Engineer: This site on RNA polymerase from Bacillales mixes greasy and aromatic helical surfaces with many charged side chains. How does a helical minibinder cover the first while accommodating the second?

The target is: MEIHKLFKKAKKGNDKAFEKLFEPYEADIYRIAYVYVKNESDALDVLQETACKAFEKIHGLKEPAYFKTWLIKIAINNALNLLRGKQKIIYMSEVLPEKAIVNQNHIDQKILLEQVMNVLTNEEKSVILLKYYQDLPYTEVANILQIPLGTAKSICYRALKKLRIRIEKEDMYESN

The starting binder is: MSELEKLVDYVIEMAKENGGELVERAEELKEAFEEFLETGDEELEDEVIATTALLYTPVEAEYLLRRRRRRRRR

Analyst: Each step is compared with the parent, the best design so far. All structures and binding changes here are computed, and none is confirmed by measurement.

Engineer: Does the binder gain or lose affinity with A50R?

Analyst: It is predicted to lose a great deal. A50, in helix 3, nestles against the target's I128 and Y132. Arginine reaches L160 but gives up I128, and is probably too long for this hydrophobic spot.

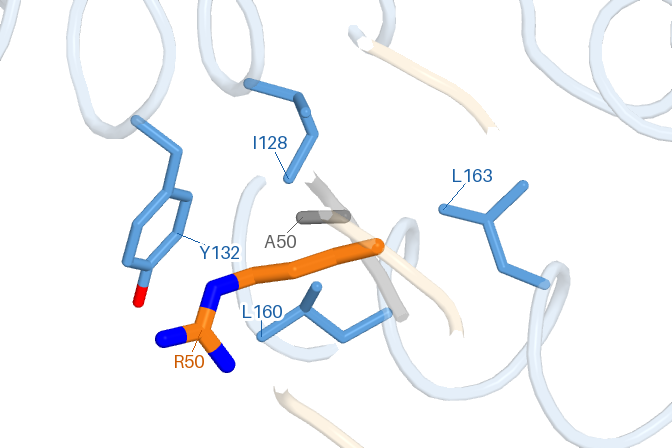
A50R beside the target's I128, Y132 and L160, with the old side chain gray, the new orange and target residues blue. Here and below, any dashes link polar atoms that lie close in one sampled model; the text goes by what most predictions agree on, which may be fewer bonds.

Engineer: Is I49Q/A50Y going to bind worse?

Analyst: Yes, far worse in the prediction. I49 lies against the target's L163, R164 and I167, while glutamine only grazes R164. Tyrosine at 50 trades the target's I128 and Y132 for L160. Lost hydrophobic cover or added bulk could be responsible.

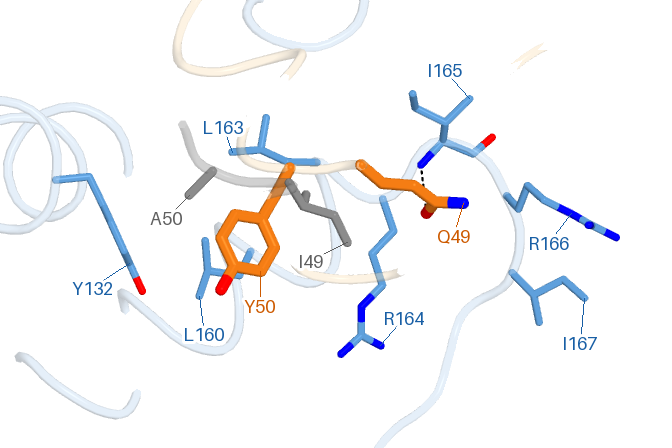
I49Q/A50Y with the target's Y132, L160, L163, R164 and I167.

Engineer: How would you categorise R69I?

Analyst: As affinity-neutral in the model. R69, late in helix 3, only brushes the target's A27, and isoleucine makes no lasting contact, so little seems at stake.

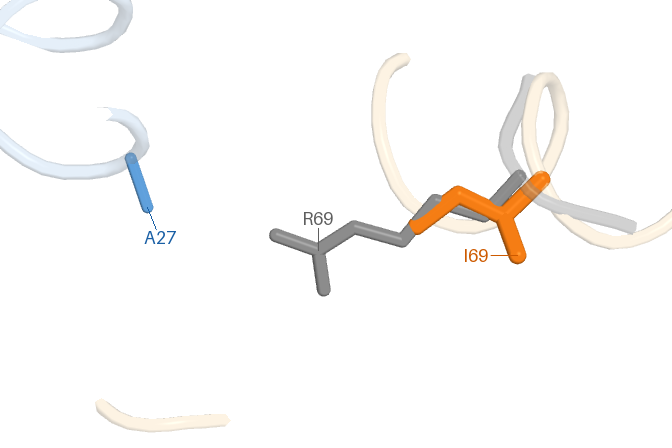
R69I near the target's A27.

Engineer: Would E60K/Y63F make the binder better?

Analyst: Probably not; predicted binding looks unchanged. Position 60 exchanges packing on the target's Y34 for a salt bridge to its E114, perhaps an even trade. Neither ring at 63 holds a steady target contact.

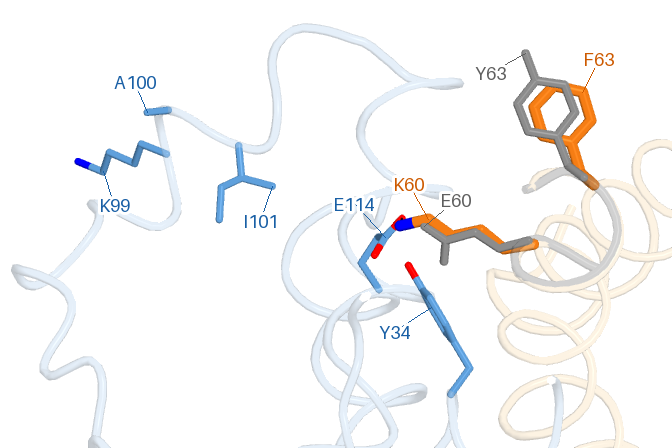
E60K/Y63F with the target's Y34, I101 and E114.

Engineer: What would you expect from Y10E/P58D?

Analyst: Expect weaker binding. Y10, in helix 1, spreads across the target's H106, Q109, K110 and L113, whereas glutamate scarcely reaches K110. Aspartate keeps P58's contacts with the target's R31 and Y133. The lost ring is a plausible cause, though a charge at 58 may also cost something.

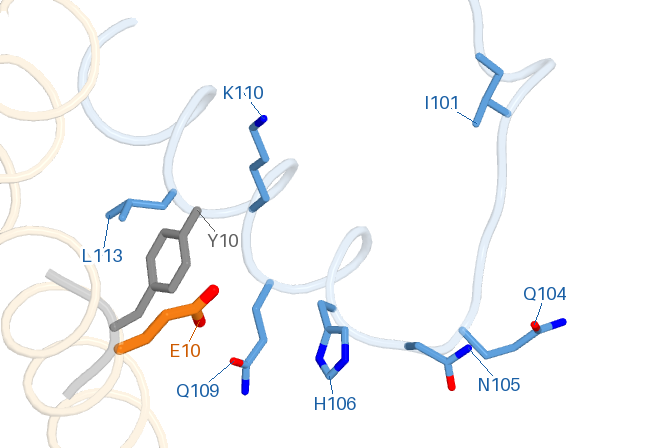
Y10E with the target's H106, Q109, K110 and L113.

Engineer: Does Y10N/E60W disrupt association?

Analyst: Yes, severely, as modelled. Asparagine abandons most of Y10's patch, just skimming the target's Q109. Tryptophan loses E60's contact with the target's Y34 and finds no stable substitute. Either loss could contribute.

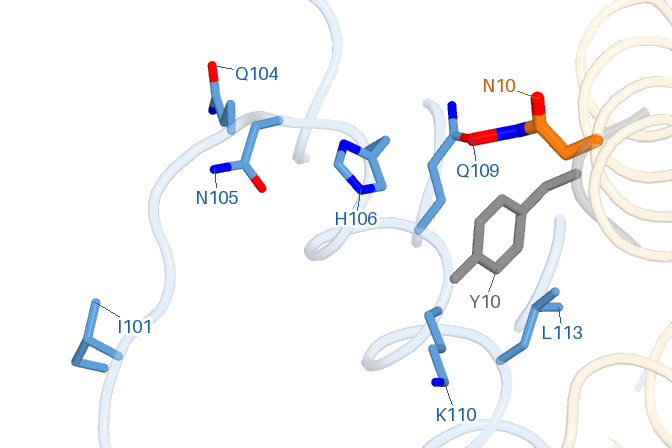
Y10N with the target's H106, Q109, K110 and L113.

Engineer: Tell me whether L7F/L54H gains or loses affinity.

Analyst: It loses heavily, by prediction. Phenylalanine keeps L7's contacts with the target's L112, L113 and I167 but drops Q109. L54 sits among the target's M117, I128, L129 and Y132, and histidine exchanges Y132 for V35. A polar ring may suit that greasy pocket poorly, but its effect cannot be separated from F7's.

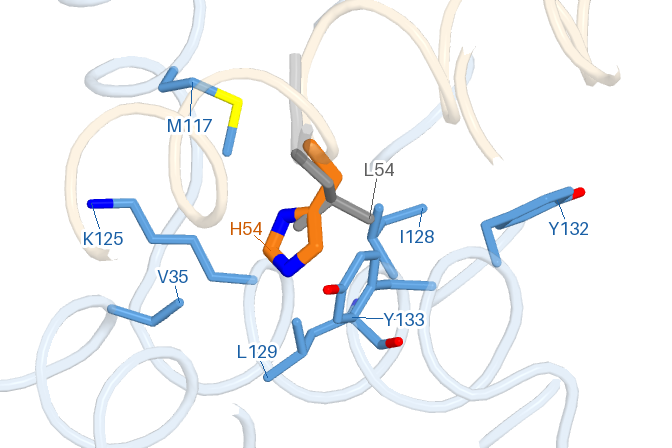
L54H with the target's V35, M117, I128, L129 and Y132.

Engineer: Is L65Q going to bind worse?

Analyst: No, about equally in the model. L65 rests on the target's A27 and Y30, while glutamine merely grazes E40. The binder's E13 gains a hydrogen bond to the target's H106, but other packing is lost, so the contacts don't clearly explain the tie.

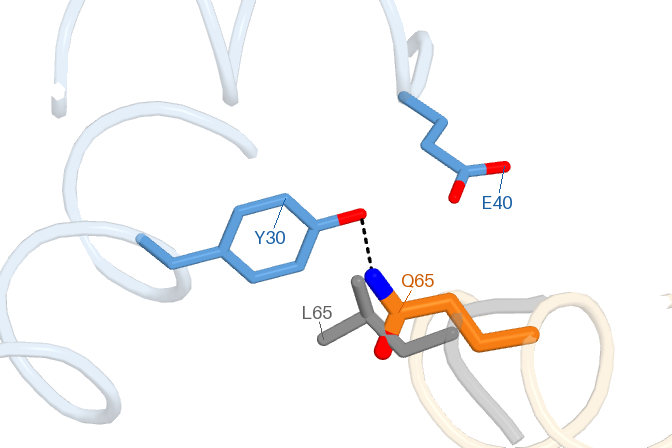
L65Q near the target's Y30 and E40, with the old binder overlaid on the new pose.

Engineer: Which category fits L55I?

Analyst: Affinity-neutral, as computed. L55 hardly meets the target's Y133, and isoleucine has no persistent contact. This is a conservative replacement at the margin of the interface.

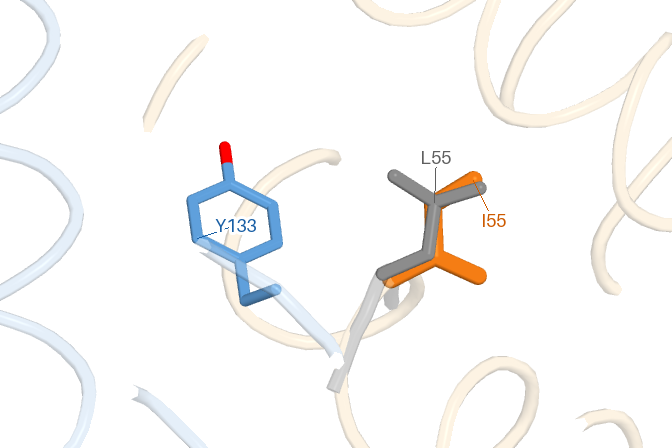
L55I near the target's Y133.

Engineer: Would Y10F make the binder better?

Analyst: Probably, yes; it is predicted to bind better and becomes the parent. Phenylalanine covers the same target residues, H106, Q109, K110 and L113, suggesting that the ring does the work and the hydroxyl is dispensable. Elsewhere, the binder's L22 picks up the target's Y133, though the source of the gain is uncertain.

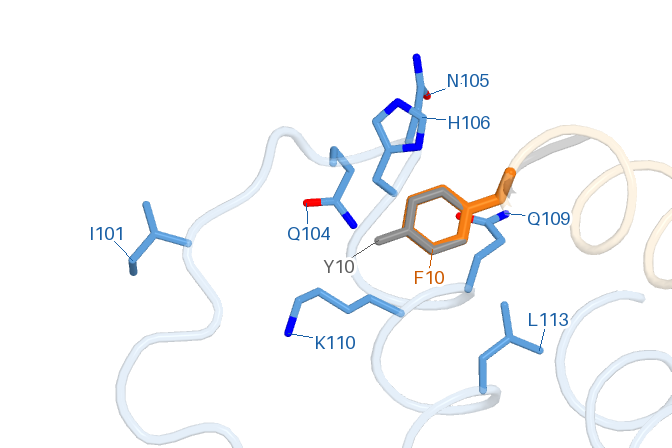
Y10F with the target's H106, Q109, K110 and L113.

Engineer: What would you expect if P58L/E60Y were applied to that parent?

Analyst: Expect stronger binding, and both replacements carry forward. Leucine touches the target's R31, V35 and Y133, as proline does in the parent, and tyrosine retains the contact with its Y34. Leucine restores a backbone NH within helix 3, and tyrosine offers an aromatic face to that target ring. Either might help.

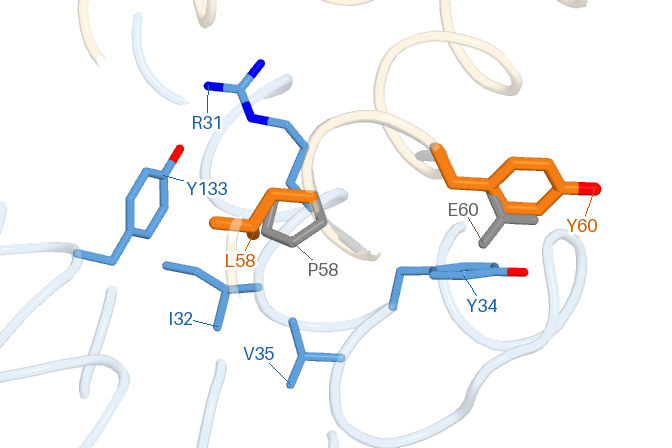
P58L/E60Y with the target's R31, Y34, V35 and Y133.

Engineer: Does A53V disrupt association?

Analyst: No, predicted association is essentially unaffected, so A53 stays. Alanine touches the target's L163, and valine adds V116 and M117. Meanwhile the binder's A50 loses the target's I128, which may offset the extra packing.

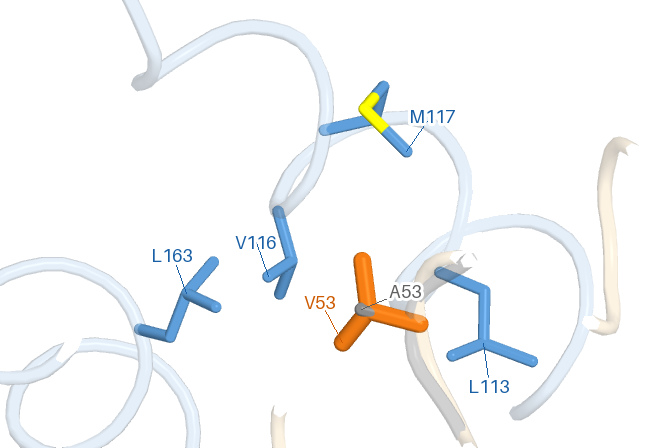
A53V with the target's V116, M117 and L163.

Engineer: Does K6R/E21D gain or lose affinity?

Analyst: Neither; computed affinity is about the same. Arginine keeps K6's contact with the target's Q109 and adds a salt bridge to E174. In helix 2, aspartate preserves E21's salt bridge with the target's R31, shedding both the packing on it and the like-charge approach to D28.

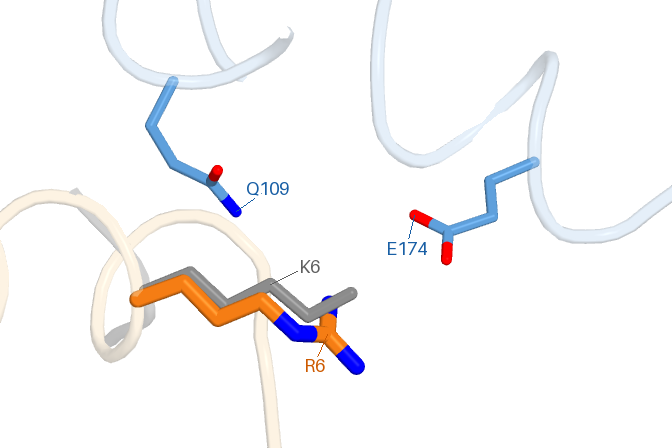
K6R with the target's Q109 and E174.

Engineer: Is K6R alone going to bind worse?

Analyst: No, it is predicted to bind about equally. Both long, positive side chains lean on the target's Q109, and here the E174 salt bridge is absent. The parent keeps K6.

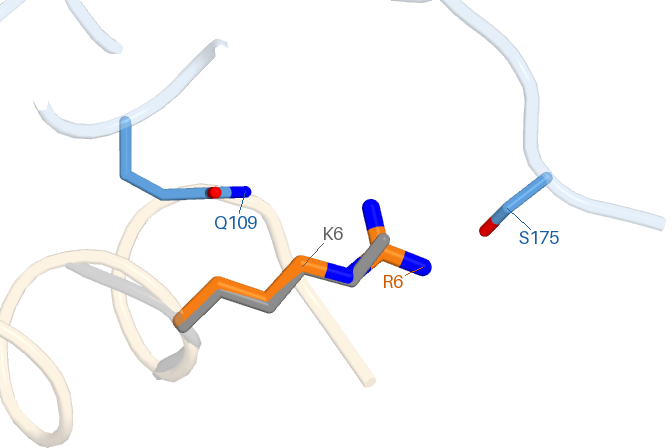
K6R with the target's Q109 and S175.

Engineer: How would you categorise L58S?

Analyst: As affinity-reducing, by prediction. Serine keeps the target's R31 but loses V35 and Y133, and the binder's R25 loses its salt bridge to the target's D135. A small polar group probably leaves this patch underfilled.

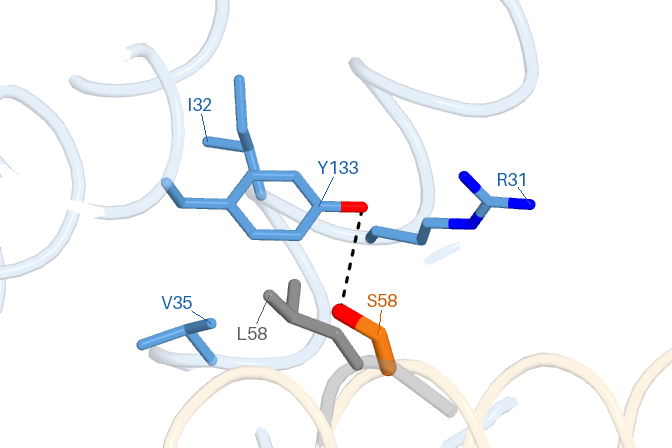
L58S with the target's R31, V35 and Y133.

Engineer: Would K6R/L54R make the binder better?

Analyst: Probably not; predicted binding looks far worse. R6 swaps the target's Q109 for a salt bridge to E174. R54 lies among the target's V35, M117, I128 and L129, losing L54's contact with Y132. Since K6R alone is neutral, L54R is the likely cause, presumably because it buries a charge.

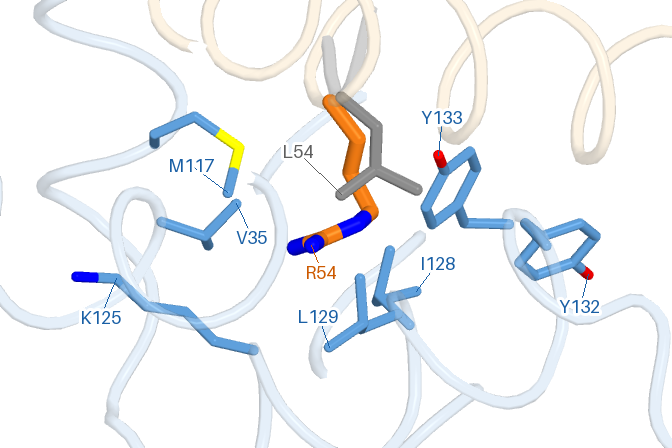
L54R with the target's V35, M117, I128, L129 and Y132.

Engineer: Which design comes out best?

Analyst: The one carrying Y10F/P58L/E60Y. It is predicted to bind far better than the start, with a confidently modelled interface.

Its sequence is: MSELEKLVDFVIEMAKENGGELVERAEELKEAFEEFLETGDEELEDEVIATTALLYTLVYAEYLLRRRRRRRRR

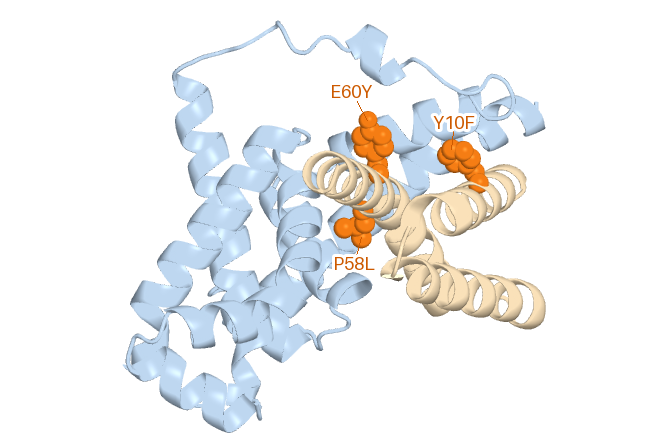
The final complex, with the target pale blue, the binder pale orange and side chains that differ from the start as orange spheres.

Engineer: What does this target want from a binder?

Analyst: The predictions favor a hydrophobic face built from helices 1 and 3. On helix 1, they favor phenylalanine at 10, beside L7, both covering the target's Q109 and L113. On helix 3, they favor small A50 against the target's I128 and Y132, leucine at 54 in the pocket around its M117 and L129, and leucine at 58 over its V35 and Y133. Y60 meets the target's Y34, though its benefit is seen only together with L58. L7 and I49 look worth keeping, but are only replaced in pairs.

Around that face, the model retains salt bridges from the binder's E21 and E62 to the target's R31, from E45 and D46 to its R164, from R25 to its D135 and from R67 to its E40. The replacements tried at binder positions 6, 21, 53, 55, 63, 65 and 69 make little predicted difference. The predictions argue against bulk at 50, charged or polar groups at 54, small polar groups at 58 and removing the ring at 10.